# Designing a nanobody against a PIN domain protein

How can one binder satisfy a surface where leucines and aromatic rings lie beside acidic side chains and an arginine? Burying the oily groups is favorable, but burying a charge costs energy unless a partner replaces the water it loses. This site, on a PIN domain protein from the Terrabacteria group, poses that problem.

Target sequence: MFVLDASALLAFLQEEPGCQRVEQTLGQGVVSAANWSEVIQKLISRGADVSLATNLLFSYGLKVREVSESDAVAAAQMWQPGTSLSLGDRLCLALGKRLNATVLTADKAWGEGNGIEQIR

Starting nanobody: QWQLVESGGGLVQAGGSLRLSCTASGFTFRLRLMGWYRQTAGNEREWVALILSTGSTAYADSVKGRFTISRDNAKNTVYLQMNSLKPEDTAVYYCTAGVIEEDGGWEQYWGQGTPVTVSS

Folding the sequences together gives this model.
Amino acid sequence: MFVLDASALLAFLQEEPGCQRVEQTLGQGVVSAANWSEVIQKLISRGADVSLATNLLFSYGLKVREVSESDAVAAAQMWQPGTSLSLGDRLCLALGKRLNATVLTADKAWGEGNGIEQIR
Amino acid sequence: QWQLVESGGGLVQAGGSLRLSCTASGFTFRLRLMGWYRQTAGNEREWVALILSTGSTAYADSVKGRFTISRDNAKNTVYLQMNSLKPEDTAVYYCTAGVIEEDGGWEQYWGQGTPVTVSS
Repeated sequence: MFVLDASALLAFLQEEPGCQRVEQTLGQGVVSAANWSEVIQKLISRGADVSLATNLLFSYGLKVREVSESDAVAAAQMWQPGTSLSLGDRLCLALGKRLNATVLTADKAWGEGNGIEQIR
Repeated sequence: QWQLVESGGGLVQAGGSLRLSCTASGFTFRLRLMGWYRQTAGNEREWVALILSTGSTAYADSVKGRFTISRDNAKNTVYLQMNSLKPEDTAVYYCTAGVIEEDGGWEQYWGQGTPVTVSS
């Protein structure tokens, strides 16, 4: 099972570097509803057909997971002064921790290791 | 001027086969995906099969194992091989193309549709 952040999903949709790694994981992939909102908002801002993009992702097996209270607490506990990780980023990492899943990202600010994999 | 031209529809008996084709021409930007949707009278258009620029494919559950999508990149043509056809496959089949514009936008385009009738 893999947790994908918005940057990974967008890389897949837009055929950016790392898209093949994301594609390999979608069949066992989940995304936090918080990050799903970011993906949808990005598609809307570009004038994209949201239903085509979401149907593609769902046809590969992607599942959306709700943000739990425990995710909210875990995301708060990950906060550090000066961090570049947004609330959405920390909710993604919290989901990965709750599910014992590898988290895929294209955002280099997340680093690598400790359950985080860079797609490129 | 861009075009999506479908062909191959028609009347076939249940259990039979048809092969649809769709040729894309006149696009000046990169085709991320091509595929097929279908629509029955009084209902919303539903997706059937998609093929990515990478060759990866996805299918609706209702057609898995019976339909195969493929493409010829040199001709910008996709094919839908429809086997073991059932009366519920009766619909107008629409070719679609999803494209990534230079600014990263995502646009969806549609063909005019080709009718398929499966008689019992």

Every structure and binding outcome here comes from computation, with nothing measured. Numbering is sequential along each chain and follows no antibody scheme. Each trial mutates the running best, which changes only where stated. The starting nanobody cannot be placed reliably on the target.

## Trial 1: R30L, R32G, L33I

What happens when CDR1, the first binding loop, loses both arginines and trades a leucine for isoleucine?

Prediction: R30L, R32G and L33I together are expected to reduce affinity. The loop sheds two positive charges, but neither design docks reliably, so no particular contact can be blamed.

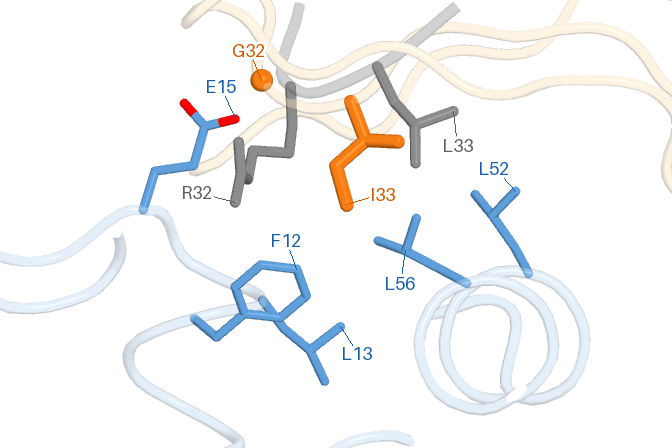
R32G and L33I near target F12, L13, E15, L52 and L56, with old side chains gray, new ones orange and target residues blue. These views use one predicted model apiece and draw its polar contacts as dashes; the description keeps to bonds found in a majority of the models.

## Trial 2: G104N

How does a small polar side chain fare in place of a CDR3 glycine?

Prediction: G104N is predicted to impair binding. Asparagine adds an amide and limits backbone freedom, though without a settled pose the cause stays open.

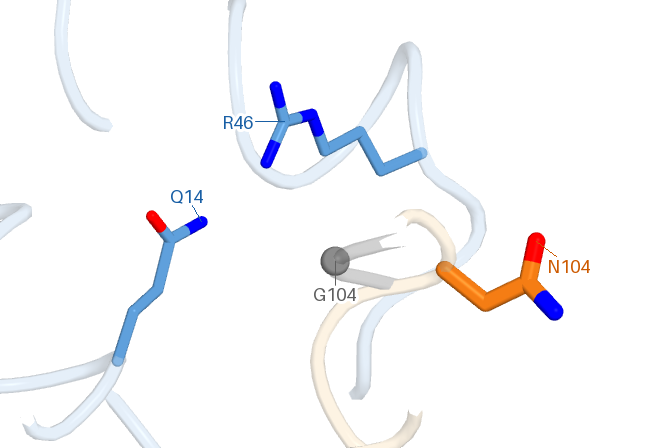
G104N with target Q14 and R46.

## Trial 3: R30S

What if just one CDR1 arginine becomes serine?

Prediction: With R30S, predicted affinity falls. This suggests that the long, positive side chain is useful, although both placements are too uncertain to identify a partner.

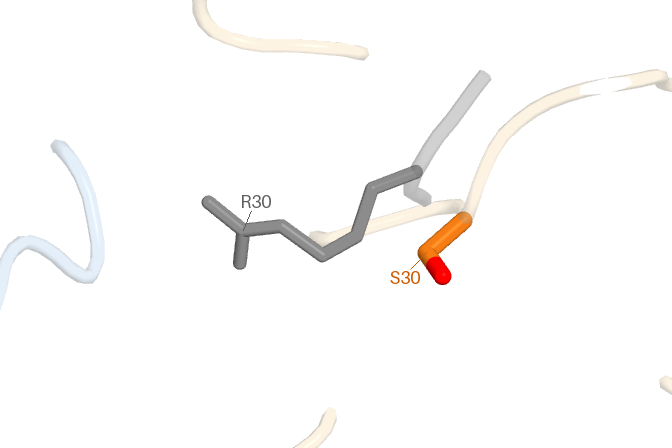
R30S, with the old binder laid onto the new pose and no target residue close enough to draw.

## Trial 4: Q108F

What does an aromatic ring do near the end of CDR3?

Prediction: The Q108F variant is predicted to bind more weakly. A hydrophobic ring replaces a polar amide, and there is still no dependable interface to explain the result.

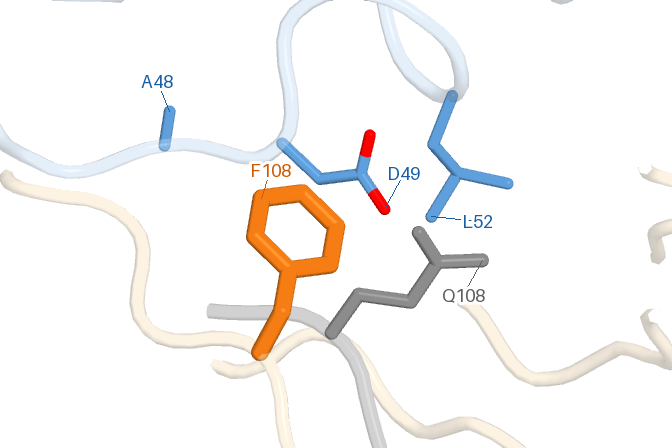
Q108F with target A48, D49 and L52.

## Trial 5: S53H, G104Q, W106L

How does histidine in CDR2 combine with glutamine and leucine in CDR3?

Prediction: S53H, G104Q and W106L are predicted to diminish binding. Two small residues grow while a large ring disappears, but the binding geometry remains unresolved and their effects cannot be separated.

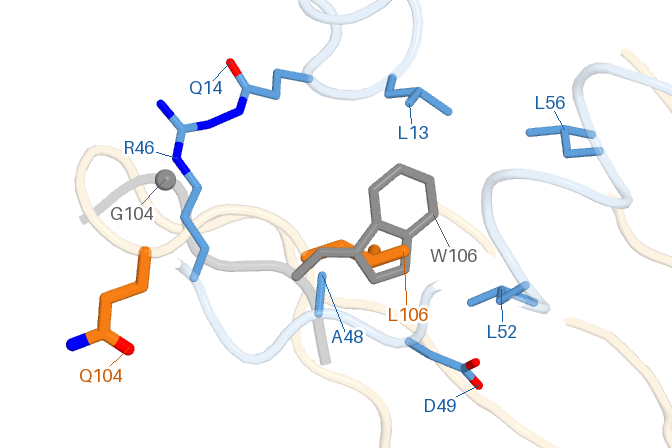
W106L and G104Q with target residues including L13, Q14, R46 and A48.

## Trial 6: G104Y, W106N, Q108Y

What if CDR3 gives up its tryptophan and gains a tyrosine on either side?

Prediction: Expected affinity drops with G104Y, W106N and Q108Y. Redistributing the aromatic rings yields no trustworthy pose, so contacts offer no explanation.

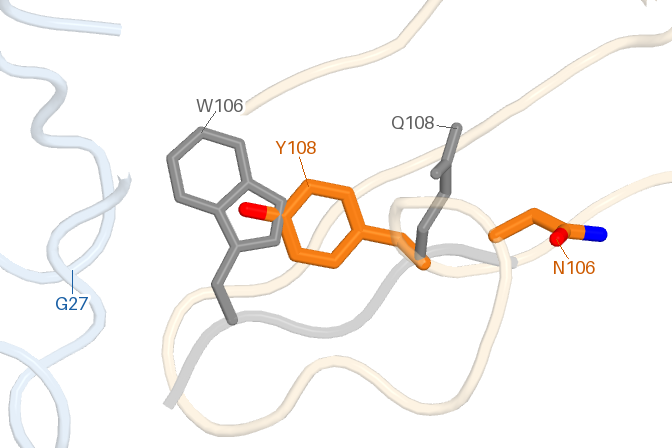
W106N and Q108Y with target G27, the old binder laid onto the new pose.

## Trial 7: G98V

What follows when the glycine at the base of CDR3 becomes valine?

Prediction: G98V is predicted to improve binding, and the nanobody now takes a defined position on the target. Binder V98 only grazes target L52, which seems too little to explain the gain. Valine's branched side chain restricts the backbone, so it may work by shaping the loop. G98V joins the running best.

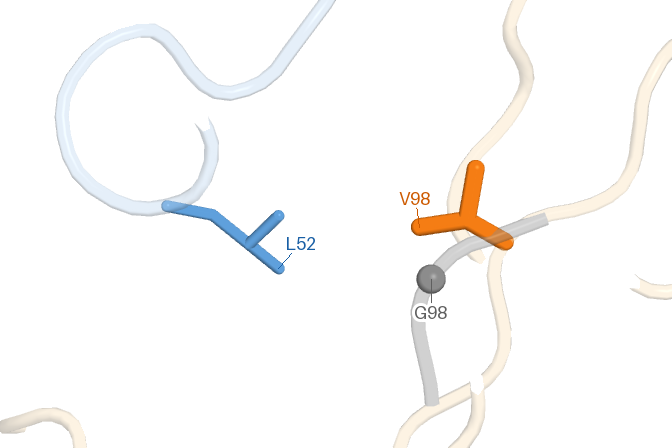
G98V with target L52.

## Trial 8: R30K, S53N, I100F

What if each loop receives a mutation that preserves its charged, polar or hydrophobic character?

Prediction: R30K, S53N and I100F leave predicted affinity about the same. Lysine keeps arginine's salt bridge to target E15, and asparagine keeps serine's hydrogen bond to it. Binder F100 rests against target Q14, as isoleucine does, and also reaches target L13, while binder W106 loses its packing there. That exchange may cancel out.

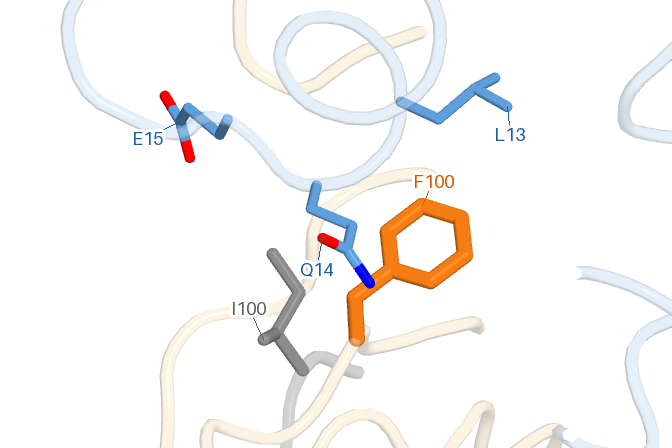
I100F with target L13, Q14 and E15.

## Trial 9: L31I, G104R, G105T

How does the design respond when two CDR3 glycines gain side chains and a CDR1 leucine becomes isoleucine?

Prediction: L31I, G104R and G105T are expected to enhance affinity greatly. Where binder G104 only brushes target Q14 and R46, R104 forms a salt bridge with target E16 and lies against R46 despite their like charges. Binder T105 gains a light touch on that same arginine, and position 31 has no lasting contact before or after.

Elsewhere, binder R32 gains a salt bridge to target E15. Binder W106 leaves target L52 and A53 and gains packing and a hydrogen bond with Q14. The new charge pairs plausibly suit this acidic loop, but no single mutation can take the credit. All three enter the running best.

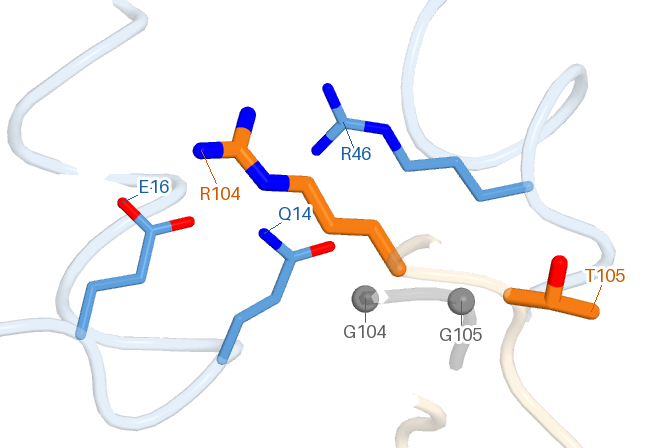
G104R and G105T with target Q14, E16 and R46.

## Trial 10: T54S

Does a threonine's methyl group matter in CDR2?

Prediction: T54S makes little difference to predicted binding. Threonine skims target E15 and E23, and serine skims only E23, so the methyl appears to contribute little.

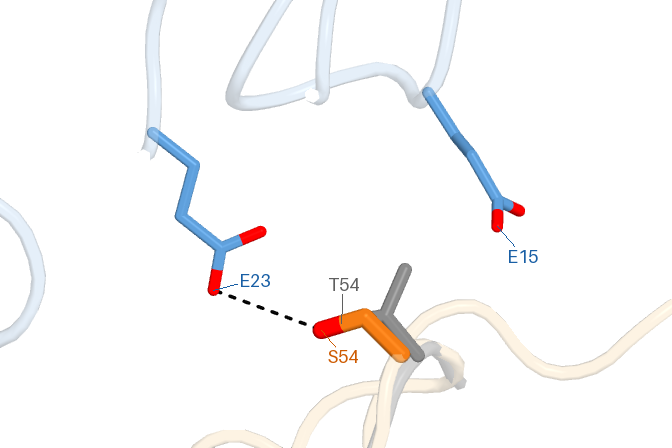
T54S with target E15 and E23.

## Trial 11: D103G

What comes of replacing the CDR3 aspartate with glycine?

Prediction: Predicted affinity falls sharply with D103G. Neither residue holds a steady contact with the target, yet neighboring R104 loses its salt bridge to target E16, and binder L33 and L50 come away from target L52. New packing of binder W106 on target A53 and binder Q108 on target D49 does not compensate. Aspartate may support a loop shape that glycine loosens.

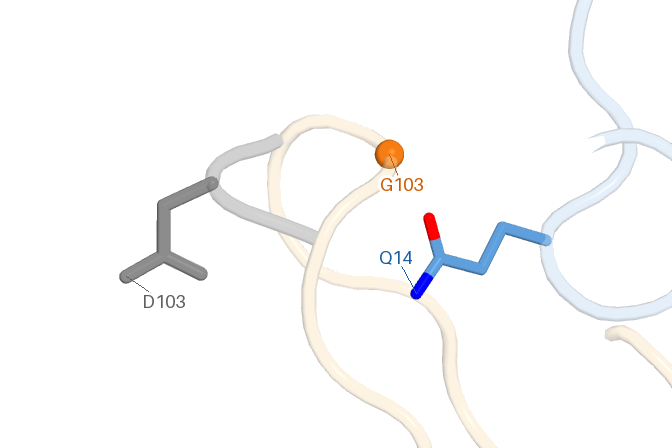
D103G with target Q14, the old binder laid onto the new pose.

## Trial 12: F29Y

What does adding a hydroxyl to a CDR1 phenylalanine do?

Prediction: The F29Y variant is expected to bind about as tightly as the running best. Neither ring engages the target consistently, which probably explains the tolerance.

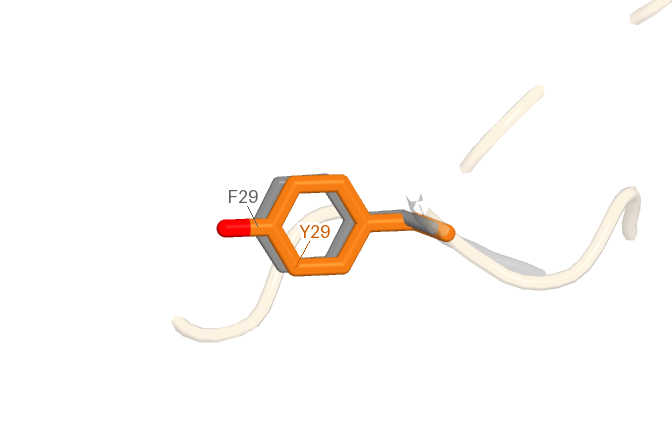
F29Y, with no target residue near enough to draw.

## Trial 13: E102R

What if a negative charge in CDR3 turns positive?

Prediction: Computed affinity is essentially unchanged by E102R. Neither side chain finds a stable partner on the target, suggesting that extra positive charge is of little use without one.

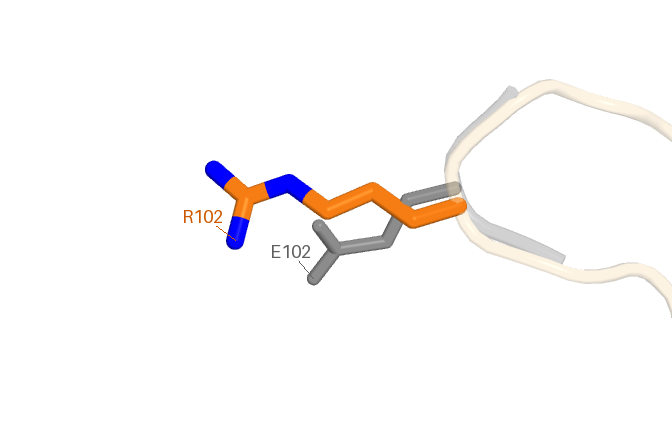
E102R, with no target residue within drawing range.

## Trial 14: R32S, L50M, T54R

How does moving an arginine from CDR1 to CDR2 play out, alongside a leucine-to-methionine swap?

Prediction: R32S, L50M and T54R are predicted to impair binding. Unlike the lightly touching threonine, binder R54 forms salt bridges with target E15 and E23, adds a backbone hydrogen bond with E15, and packs against F12 and C19. However, binder S32 offers only a hydrogen bond to target E15, giving up arginine's salt bridge and packing there and its hydrogen bonds to the target backbone at F12 and L13.

Binder M50 still meets target L52, but binder L33 and Y37 no longer do, and Y37 instead hydrogen-bonds to target D49. The losses seem to outweigh the gains, though each mutation's share is unknown.

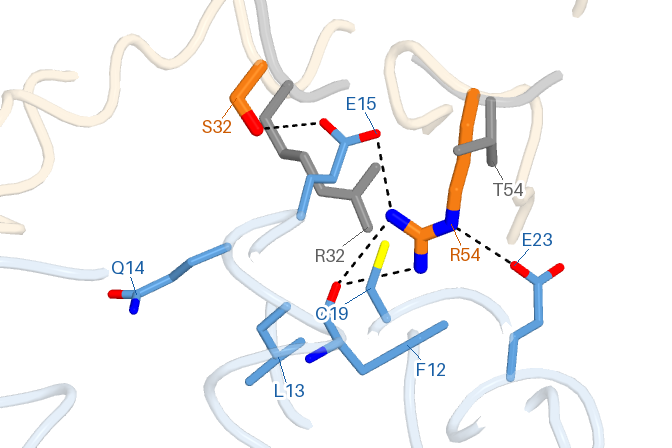
T54R and R32S with target F12, L13, Q14, E15, C19 and E23.

## Trial 15: I100L

What happens when the CDR3 isoleucine becomes its isomer, leucine?

Prediction: I100L is expected to reduce affinity substantially. Both residues sit against target Q14, but binder R104 trades its salt bridge with target E16 and its packing on R46 for hydrogen bonds to the target backbone at Q14 and E15. Binder R30 gains packing on target E15, while binder L50 loses target L52. The side chain's branching may influence how the whole loop sits.

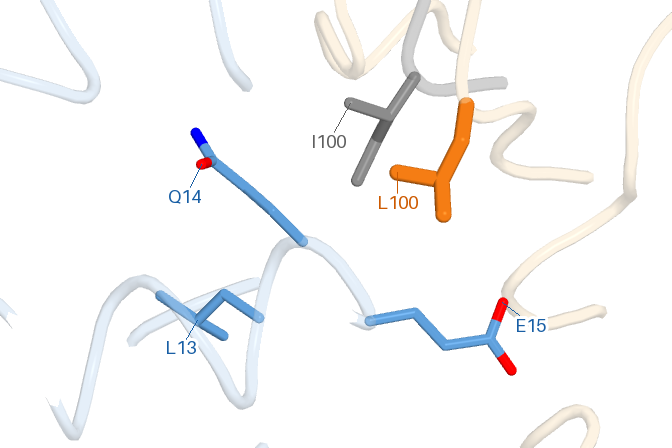
I100L with target L13, Q14 and E15.

## Trial 16: L52Y, A58K, W106M

What if two CDR2 residues grow while the CDR3 tryptophan becomes methionine?

Prediction: With L52Y, A58K and W106M, the nanobody is predicted to bind far more weakly and no longer docks reliably. In the running best, binder L52 nestles against target F12, L56 and Y60, while binder A58 just reaches target L56 and S59. Binder W106 covers target L13, Q14, L43 and A48, hydrogen-bonds to Q14 and pairs backbone to backbone with R46. Crowding in CDR2, loss of the broad ring, or both could be responsible.

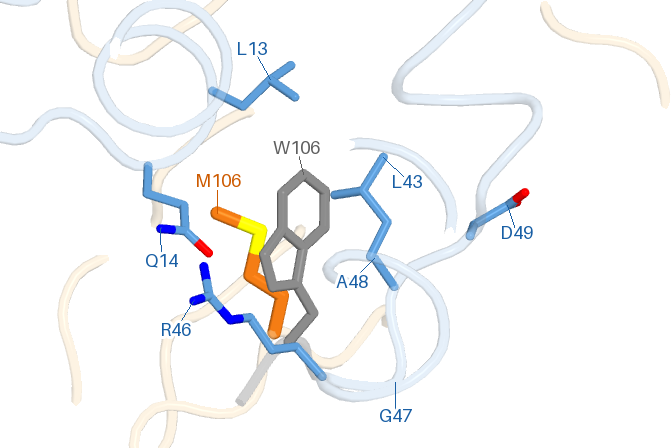
W106M, with the variant laid onto the earlier design's pose, among target residues including L13, Q14, L43, R46 and A48.

## Trial 17: V98G

With the mutations of trial 9 in place, what does restoring glycine at position 98 do?

Prediction: V98G is predicted to diminish binding severely, and the defined pose is lost. Since valine makes only a glancing contact with target L52, this supports the inference that it organizes CDR3.

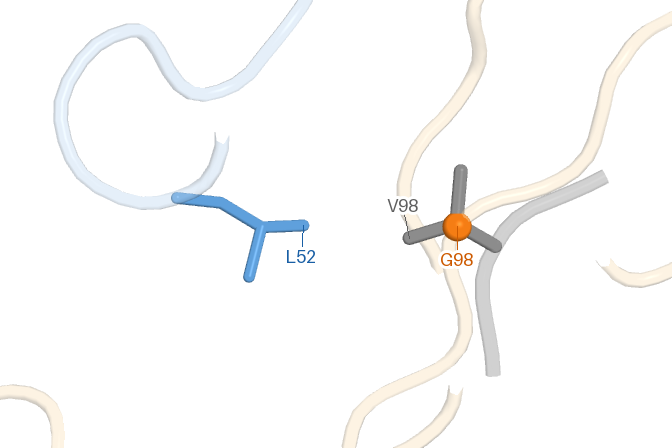
V98G with target L52.

## Trial 18: L50F

How does a larger hydrophobic side chain fare at position 50 in CDR2?

Prediction: L50F brings a steep fall in predicted affinity. Phenylalanine keeps leucine's contact with target L52 and adds target L56. However, binder L33 loses target L52, and binder W106 loses its packing and hydrogen bond with target Q14. The ring may be too bulky to let the rest of the interface close.

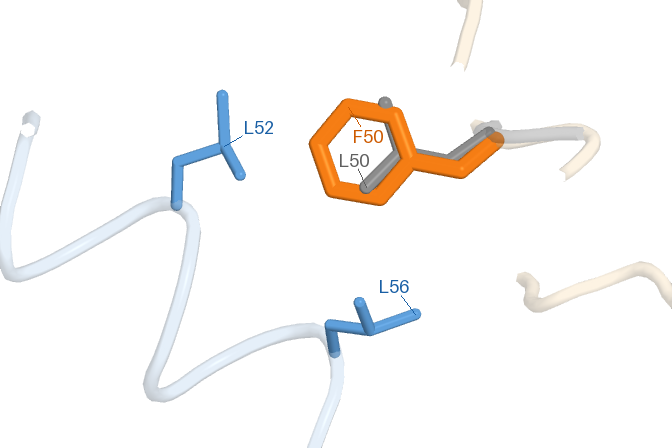
L50F with target L52 and L56.

## Which design comes out best?

The design from trial 9, carrying L31I, G98V, G104R and G105T, is predicted to bind far more tightly than the start, with a confidently modelled interface.

Final nanobody: QWQLVESGGGLVQAGGSLRLSCTASGFTFRIRLMGWYRQTAGNEREWVALILSTGSTAYADSVKGRFTISRDNAKNTVYLQMNSLKPEDTAVYYCTAVVIEEDRTWEQYWGQGTPVTVSS

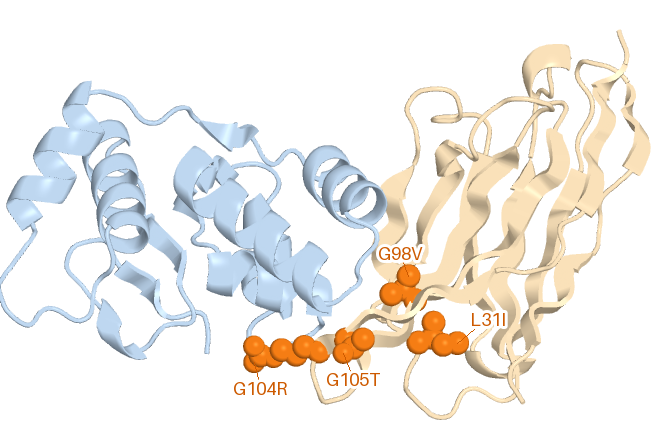
The final complex, with the target pale blue, the binder pale orange and side chains that differ from the start as orange spheres.

## What does this target want from a binder?

The predictions favor positive and polar side chains placed within reach of the target's glutamates. Binder R30 and R32 pair with target E15, and binder R104 with target E16, while R32 also grips the target backbone. Binder S53 and S56 hydrogen-bond to target E15 and E23, respectively. Lysine at 30 and asparagine at 53 appear acceptable in the one combination tried.

For the hydrophobic surface, they favor closely fitted nonpolar groups. Binder L33, Y37 and L50 gather around target L52, and the binder's own L52 meets target F12, L56 and Y60. Binder W106 spreads across target L13, Q14, L43 and A48, while binder I100 and W47 lean on target Q14 and N55, respectively.

The predictions also favor valine at binder position 98 and aspartate at 103, probably for loop shape, since they make little or no contact. They argue against glycine at either position, leucine at 100 and phenylalanine at 50. Every variant replacing binder R32 or W106 also has lower predicted affinity, though always with other mutations present. Binder positions 29, 54 and 102 tolerate the single mutations tried, with no predicted gain.